Researcher: What is the target?

Modeller: A protein from Xanthomonadales with a putative thioesterase domain; the sequence may cover just that domain.

Researcher: These are the sequences.

Target: MNANDSAATALESHIRGTIPLADAMDLKLRRYTGDLLEMTAPLAPNVNDKGCAFGGSMASLLTLAGWGLIELGLRAEGQDCDIYVGNSELRYQEPVWGELRGIARFVESDALARLAHALRSRGKGHIDVVCEIVGKQRPATLLTARFFARLRGK

Starting 90-residue minibinder: GLSEKAQEYAREIRARVAASGLDLSVSIFYSPESEALQVIVRLPSKKSRRLRVLFFPLKEGQDPEKTLDKIMKEIRKVAADDDDDDDDDF

Predicted complex (target, then binder):
Amino acid sequence: MNANDSAATALESHIRGTIPLADAMDLKLRRYTGDLLEMTAPLAPNVNDKGCAFGGSMASLLTLAGWGLIELGLRAEGQDCDIYVGNSELRYQEPVWGELRGIARFVESDALARLAHALRSRGKGHIDVVCEIVGKQRPATLLTARFFARLRGK
Amino acid sequence: GLSEKAQEYAREIRARVAASGLDLSVSIFYSPESEALQVIVRLPSKKSRRLRVLFFPLKEGQDPEKTLDKIMKEIRKVAADDDDDDDDDF
Repeated sequence: MNANDSAATALESHIRGTIPLADAMDLKLRRYTGDLLEMTAPLAPNVNDKGCAFGGSMASLLTLAGWGLIELGLRAEGQDCDIYVGNSELRYQEPVWGELRGIARFVESDALARLAHALRSRGKGHIDVVCEIVGKQRPATLLTARFFARLRGK
Repeated sequence: GLSEKAQEYAREIRARVAASGLDLSVSIFYSPESEALQVIVRLPSKKSRRLRVLFFPLKEGQDPEKTLDKIMKEIRKVAADDDDDDDDDF
């Protein structure tokens, strides 16, 4: 198991062990590459009254995917941070009739490095992410969000 | 393939945005799951809606120049949107 796989496994266990809603969703961290995080959740515990994915579950999954991408990136930089979502915007584009596949990525290729630098120099910073629920011909749901990070104990 | 074509589109879009003089920047990602370009438009001067996500399916055989023109047209629409102070007022 490589370092990224080990980190993702540990984060999944932490999320599900400490956030009851995340455990109820049965979420799993599937991929972490440093640039991308994929989380999934099965439909059944996340179904709405119409038989497709519940919008609240999609919002939660994408927020956790964005948060997790940042958390794993900062831990890889050796930084222990409190991470908060500041602003987010959701766009629901089509229903999801199966597994929820949430993919988070940084908006800019150097975004994590800039955040890590800001944390070292000022103890705080922000970072933007884009997340999607995979759809058939377009993303089923989009989330754009700005997160804030602050060194823990500062 | 489509991934290589997406990379060519990304290079061309970035070049055209840089030449345009528009007060924005772009990040471009290809989603193999949706077979589409995601063009994230960053609007640093706006108070709200600082990020706009545009979505362009890619198909084999499509005319690259017409596709680039369509993408740039949509980016210019985002840049021309001046309702950042109107939507927040009641």

Where is the site?

Modeller: On the target's strands and adjoining loops, where Val107, Val130 and Leu142 offer nonpolar surface among charged residues such as Arg105, Glu108, Asp128 and Glu132. All structures and outcomes here are computed, and none is measured in an assay.

Researcher: Take S27L. In the binder's first strand, Ser27 hydrogen-bonds to the backbone of target Val107.

Modeller: The calculation disfavors it relative to the starting design, our incumbent. The mutant has no reliable docked arrangement. Leucine removes the hydroxyl and adds bulk, perhaps too much this near the target's backbone.

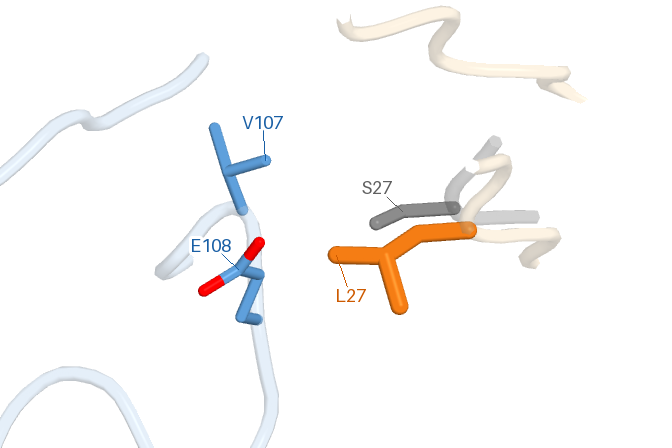
S27L near target Val107 and Glu108, with the old side chain gray, the new one orange and target residues blue. In every panel, a dashed line is a polar contact in that particular model; only those that persist from model to model count as bonds in the text.

Researcher: What about F29M? Phe29, on the same binder strand, rests against target Arg105 and Val107.

Modeller: It comes out level, so the incumbent stays. Met29 keeps only the Arg105 contact, while binder Arg42 gains a salt bridge to target Asp128 and stops packing against Glu108. The aromatic ring seems dispensable.

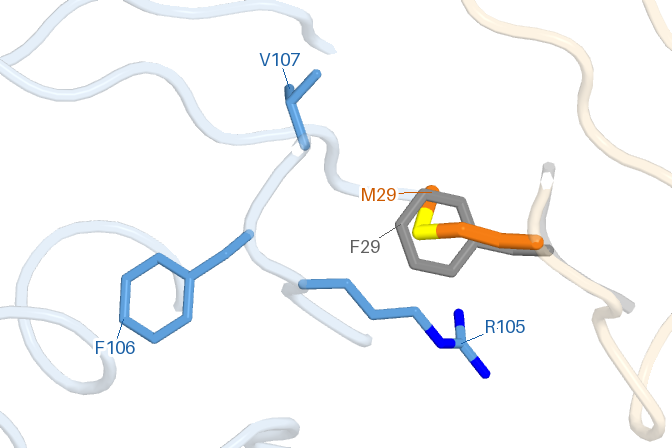
F29M beside target Arg105, Phe106 and Val107.

Researcher: And S31N? Further along that strand, binder Ser31 only grazes target Glu132.

Modeller: It comes out behind in the prediction, with no dependable placement on the target. So faint an original contact does not explain why.

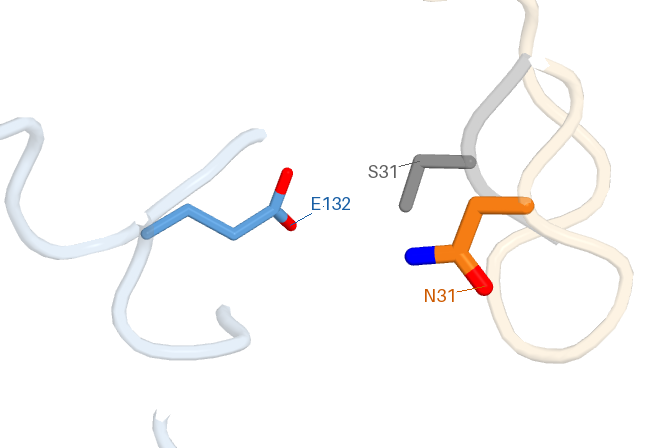
S31N near target Glu132.

Researcher: S34I changes a binder loop serine that brushes target Glu132 and the loop from Gly135 to Pro139.

Modeller: The prediction is essentially unchanged, and serine stays. Ile34 lies against target Gly135 through Arg138, and binder Arg50 pairs with target Glu89, but binder Leu51 leaves Asp128. Added contact need not bring a gain.

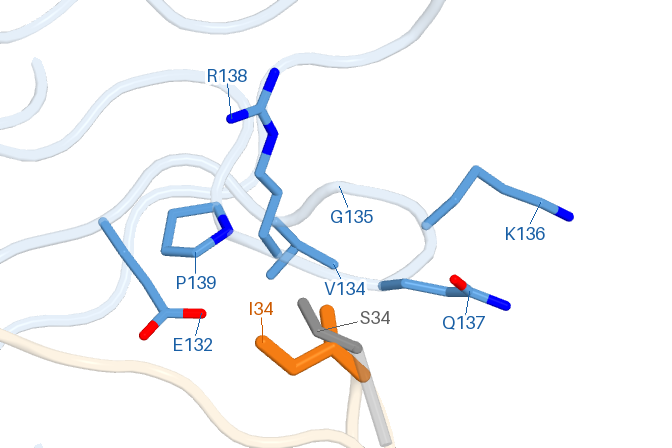
S34I with target Glu132 and the loop from Val134 to Pro139.

Researcher: How does F29R fare, replacing the ring that lies on target Arg105 and Val107?

Modeller: It is predicted to stabilize the complex and becomes the incumbent. Arg29 packs against Arg105 despite their like charges, and hydrogen-bonds to the target backbone at Phe106 and Val107. Binder Arg42 again picks up Asp128, but that also happens with methionine, so the backbone bonds are the likelier benefit.

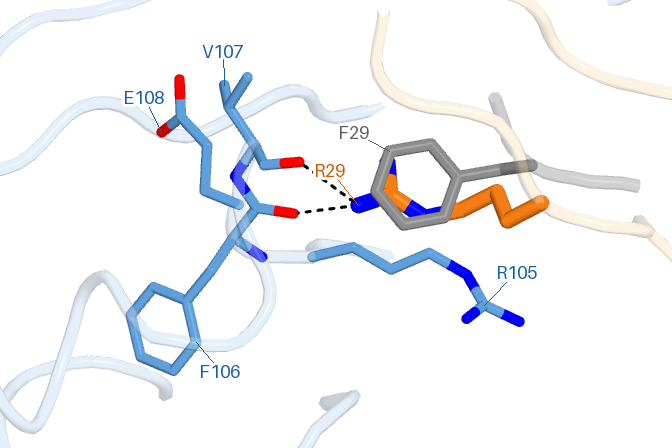
F29R alongside target Arg105, Phe106, Val107 and Glu108.

Researcher: Consider S27D. Binder Ser27 now both packs against target Val107 and bonds to its backbone.

Modeller: The calculation strongly disfavors it and yields no convincing binding mode. Aspartate may be repelled by nearby target Glu108, and would be costly to bury against valine.

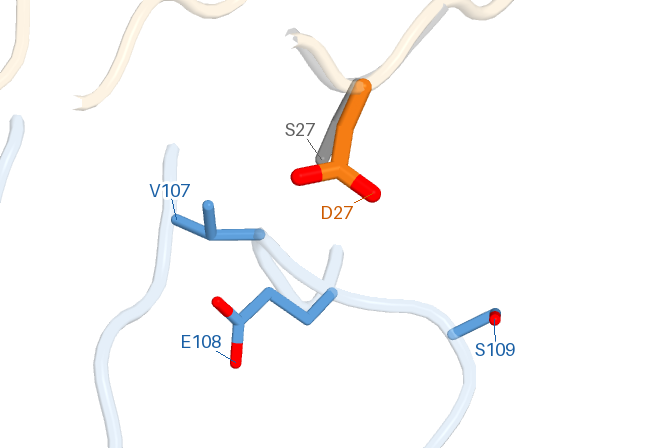
S27D near target Val107, Glu108 and Ser109.

Researcher: What of R29E+L51R+V53F? Arg29 makes those backbone bonds. In the binder's third strand, Leu51 contacts target Val107 and Thr144, and Val53 contacts Val130 and Leu142.

Modeller: This mutant falls far behind, and its position on the target is uncertain. Glutamate cannot donate arginine's hydrogen bonds, while the other mutations bring charge and bulk to a largely nonpolar patch. Any of the three could be responsible.

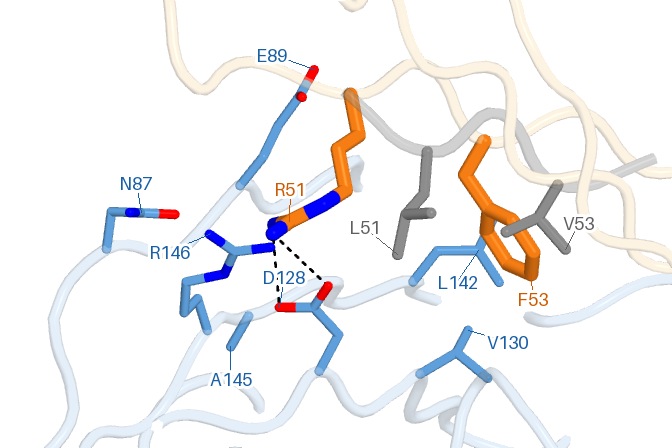
L51R+V53F with target residues including Asp128, Val130 and Leu142.

Researcher: And Y30H+R42H+R52N? Binder Tyr30 skims target Arg105, and Arg52 has no lasting contact. Arg42, in the second strand, forms salt bridges with target Glu108 and Asp128.

Modeller: Together they are predicted to destabilize the complex. His30 and Asn52 engage no more than before, and His42 only brushes Val107 and Glu108. Binder Ser27 and Gln38 lose hydrogen bonds, while Ser31 and Ser34 gain some. The missing salt bridges are a plausible cause, though this mutant cannot isolate them.

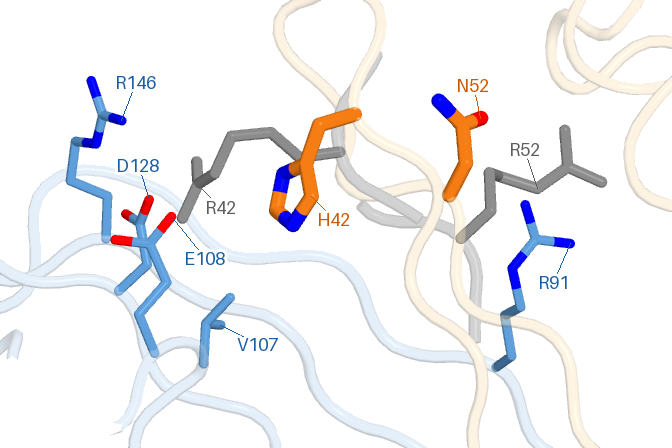
R42H+R52N with target residues including Glu108, Asp128 and Arg146.

Researcher: F55Y alters a third-strand binder residue lying against target Pro139 and Leu142.

Modeller: The calculation favors it, making this the incumbent. Tyr55 keeps Pro139, though not Leu142, and hydrogen-bonds to target Glu132, which binder Gln38 releases. Tyrosine probably suits this border because it offers a ring to the proline and a hydroxyl to the carboxylate.

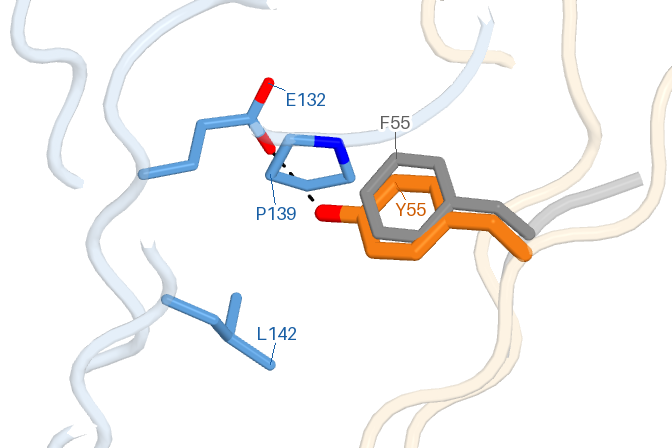
F55Y beside target Glu132, Pro139 and Leu142.

Researcher: What about L43F? Leu43, in the binder's second strand, has no consistent target contact.

Modeller: It comes out behind in the prediction. Phe43 makes no steady contact either, but neighboring Arg42 loses its bridge to target Asp128 and settles against Val107 and Glu108. The larger ring may act indirectly, by shifting the strand.

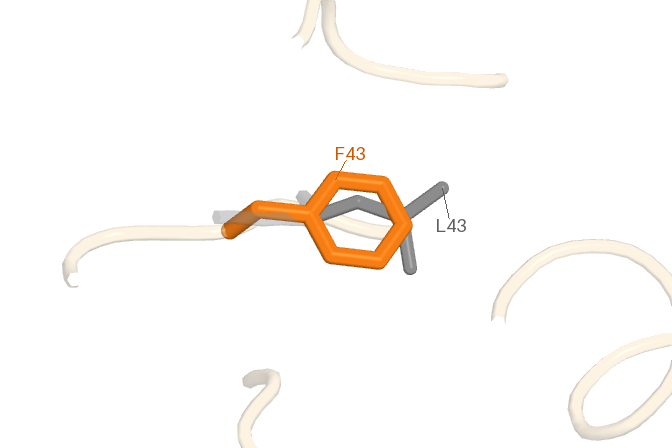
L43F, with no target residue close enough to draw.

Researcher: Take R42H alone. Binder Arg42 pairs with target Glu108 and Asp128, close to the like charge of Arg146.

Modeller: It is disfavored by the calculation. His42 packs against Glu108, but both salt bridges disappear. Shorter and mostly uncharged, histidine probably cannot span the two acids.

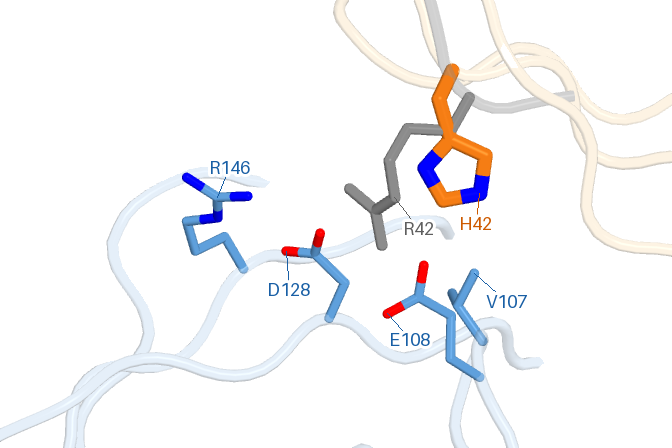
R42H among target Val107, Glu108, Asp128 and Arg146.

Researcher: How about S34Y+R49F+K73R? Binder Ser34 grazes target Glu132 and the adjoining loop. Arg49, in another binder loop, presses against the like-charged target Arg146. Lys73, in a binder helix, has no steady contact.

Modeller: The prediction shows no real difference, so none is kept. Tyr34 hydrogen-bonds to Glu132 and the Gly135 backbone and covers that loop. Phe49 contacts target Asn87, Asp128, Thr144, Ala145 and Arg146, while Arg73 stays unengaged. Binder Glu33 loses its salt bridge to target Arg31 and its contact with Ile103, possibly offsetting the gains.

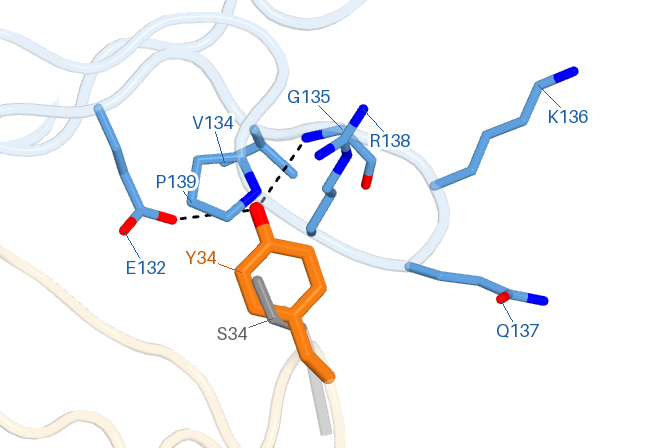
S34Y with target Glu132 and the loop from Val134 to Pro139.

Researcher: And S27V, replacing the serine that touches target Val107 and bonds to its backbone?

Modeller: It comes out even, and Ser27 remains. Val27 lacks the hydrogen bond but packs against Val107 and Glu108, while binder Ile40 loses target Val130. Given leucine and aspartate, being compact and uncharged may matter more here than the hydroxyl.

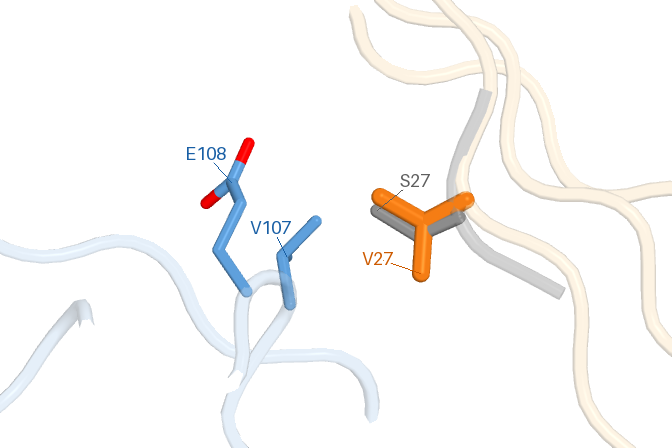
S27V next to target Val107 and Glu108.

Researcher: Consider L24I+S34N+R49F, all in binder loops. Leu24 has no stable contact, Ser34 lightly touches target Glu132 and its neighboring loop, and Arg49 meets target Arg146.

Modeller: This mutant comes out ahead in the prediction and becomes the incumbent. Ile24 remains off the interface. Asn34 hydrogen-bonds to Glu132 and packs against Arg138. Phe49 removes a like-charge pairing and covers the same patch as in the Tyr34 mutant, but this time Glu33 keeps its contacts. That may explain the difference, although no single mutation can take the credit.

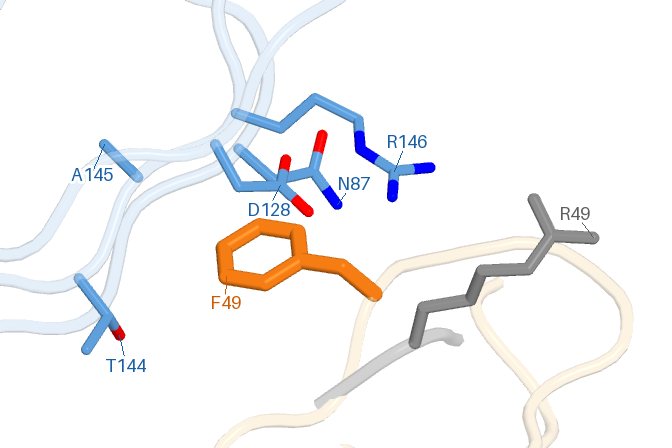
R49F against target Asn87, Asp128, Thr144, Ala145 and Arg146.

Researcher: What does R42W do to the binder position that bridges target Glu108 and Asp128?

Modeller: It is predicted to destabilize the complex. Trp42 lies against Val107 and Glu108 without salt bridges, and binder Leu51 loses Val107. As with histidine, a ring seems a poor substitute for a long, positive side chain.

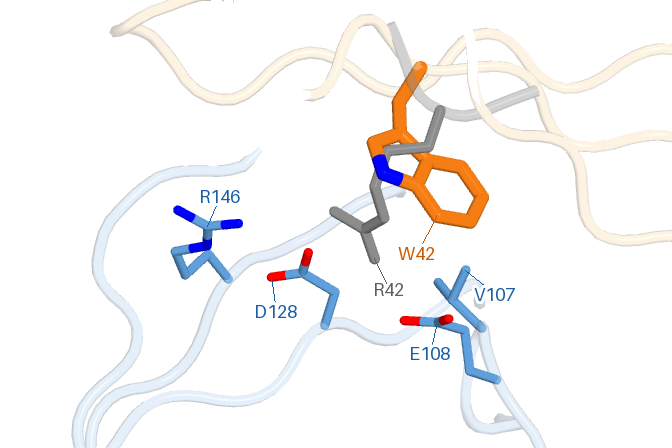
R42W among target Val107, Glu108, Asp128 and Arg146.

Researcher: And S27V on this incumbent, where Ser27 still bonds to the backbone of target Val107?

Modeller: Again the calculation is indifferent, and serine stays. Val27 packs against Val107 while binder Leu51 loses that contact, apparently an even trade.

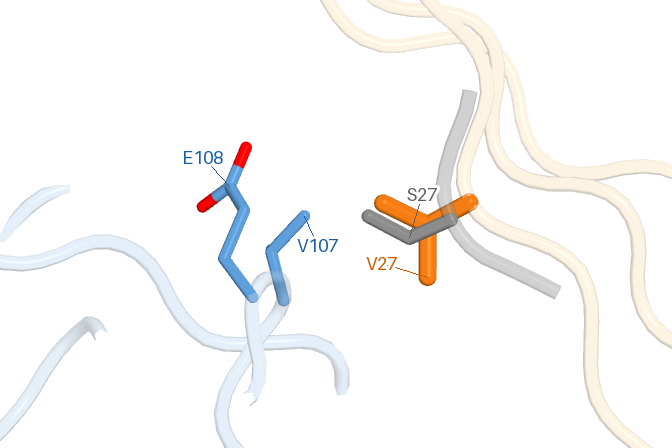
S27V near target Val107 and Glu108.

Researcher: Which design is best overall?

Modeller: The one carrying L24I+F29R+S34N+R49F+F55Y. It comes out far ahead of the start in the prediction, with a confidently modelled interface.

Its sequence: GLSEKAQEYAREIRARVAASGLDISVSIRYSPENEALQVIVRLPSKKSFRLRVLYFPLKEGQDPEKTLDKIMKEIRKVAADDDDDDDDDF

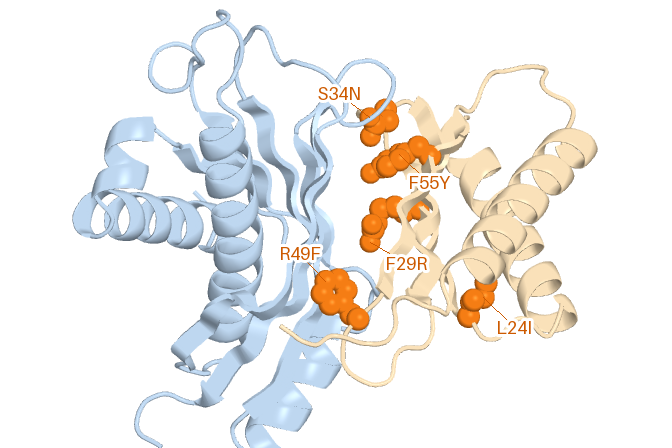
The final complex, with the target pale blue, the binder pale orange and side chains that differ from the start as orange spheres.

Researcher: So what does this target want from a binder?

Modeller: The predictions favor a nonpolar center, with binder Ile40, Leu51 and Val53 covering target Val107, Val130 and Leu142, ringed by polar partners. They favor binder Arg29 bonding to the backbone at target Phe106, Arg42 bridging Glu108 and Asp128, and Tyr55 reaching Glu132 while resting on Pro139. Binder Asn34 at Glu132 and Phe49 near Arg146 are supported only in combination, with Ile24 present and Glu33 still paired to target Arg31.

They argue against leucine or aspartate at binder position 27, where serine or valine serves, and against asparagine at 31, rings at 42 and phenylalanine at 43. Reversing the charge at 29 while adding charge and bulk to the center is also strongly disfavored.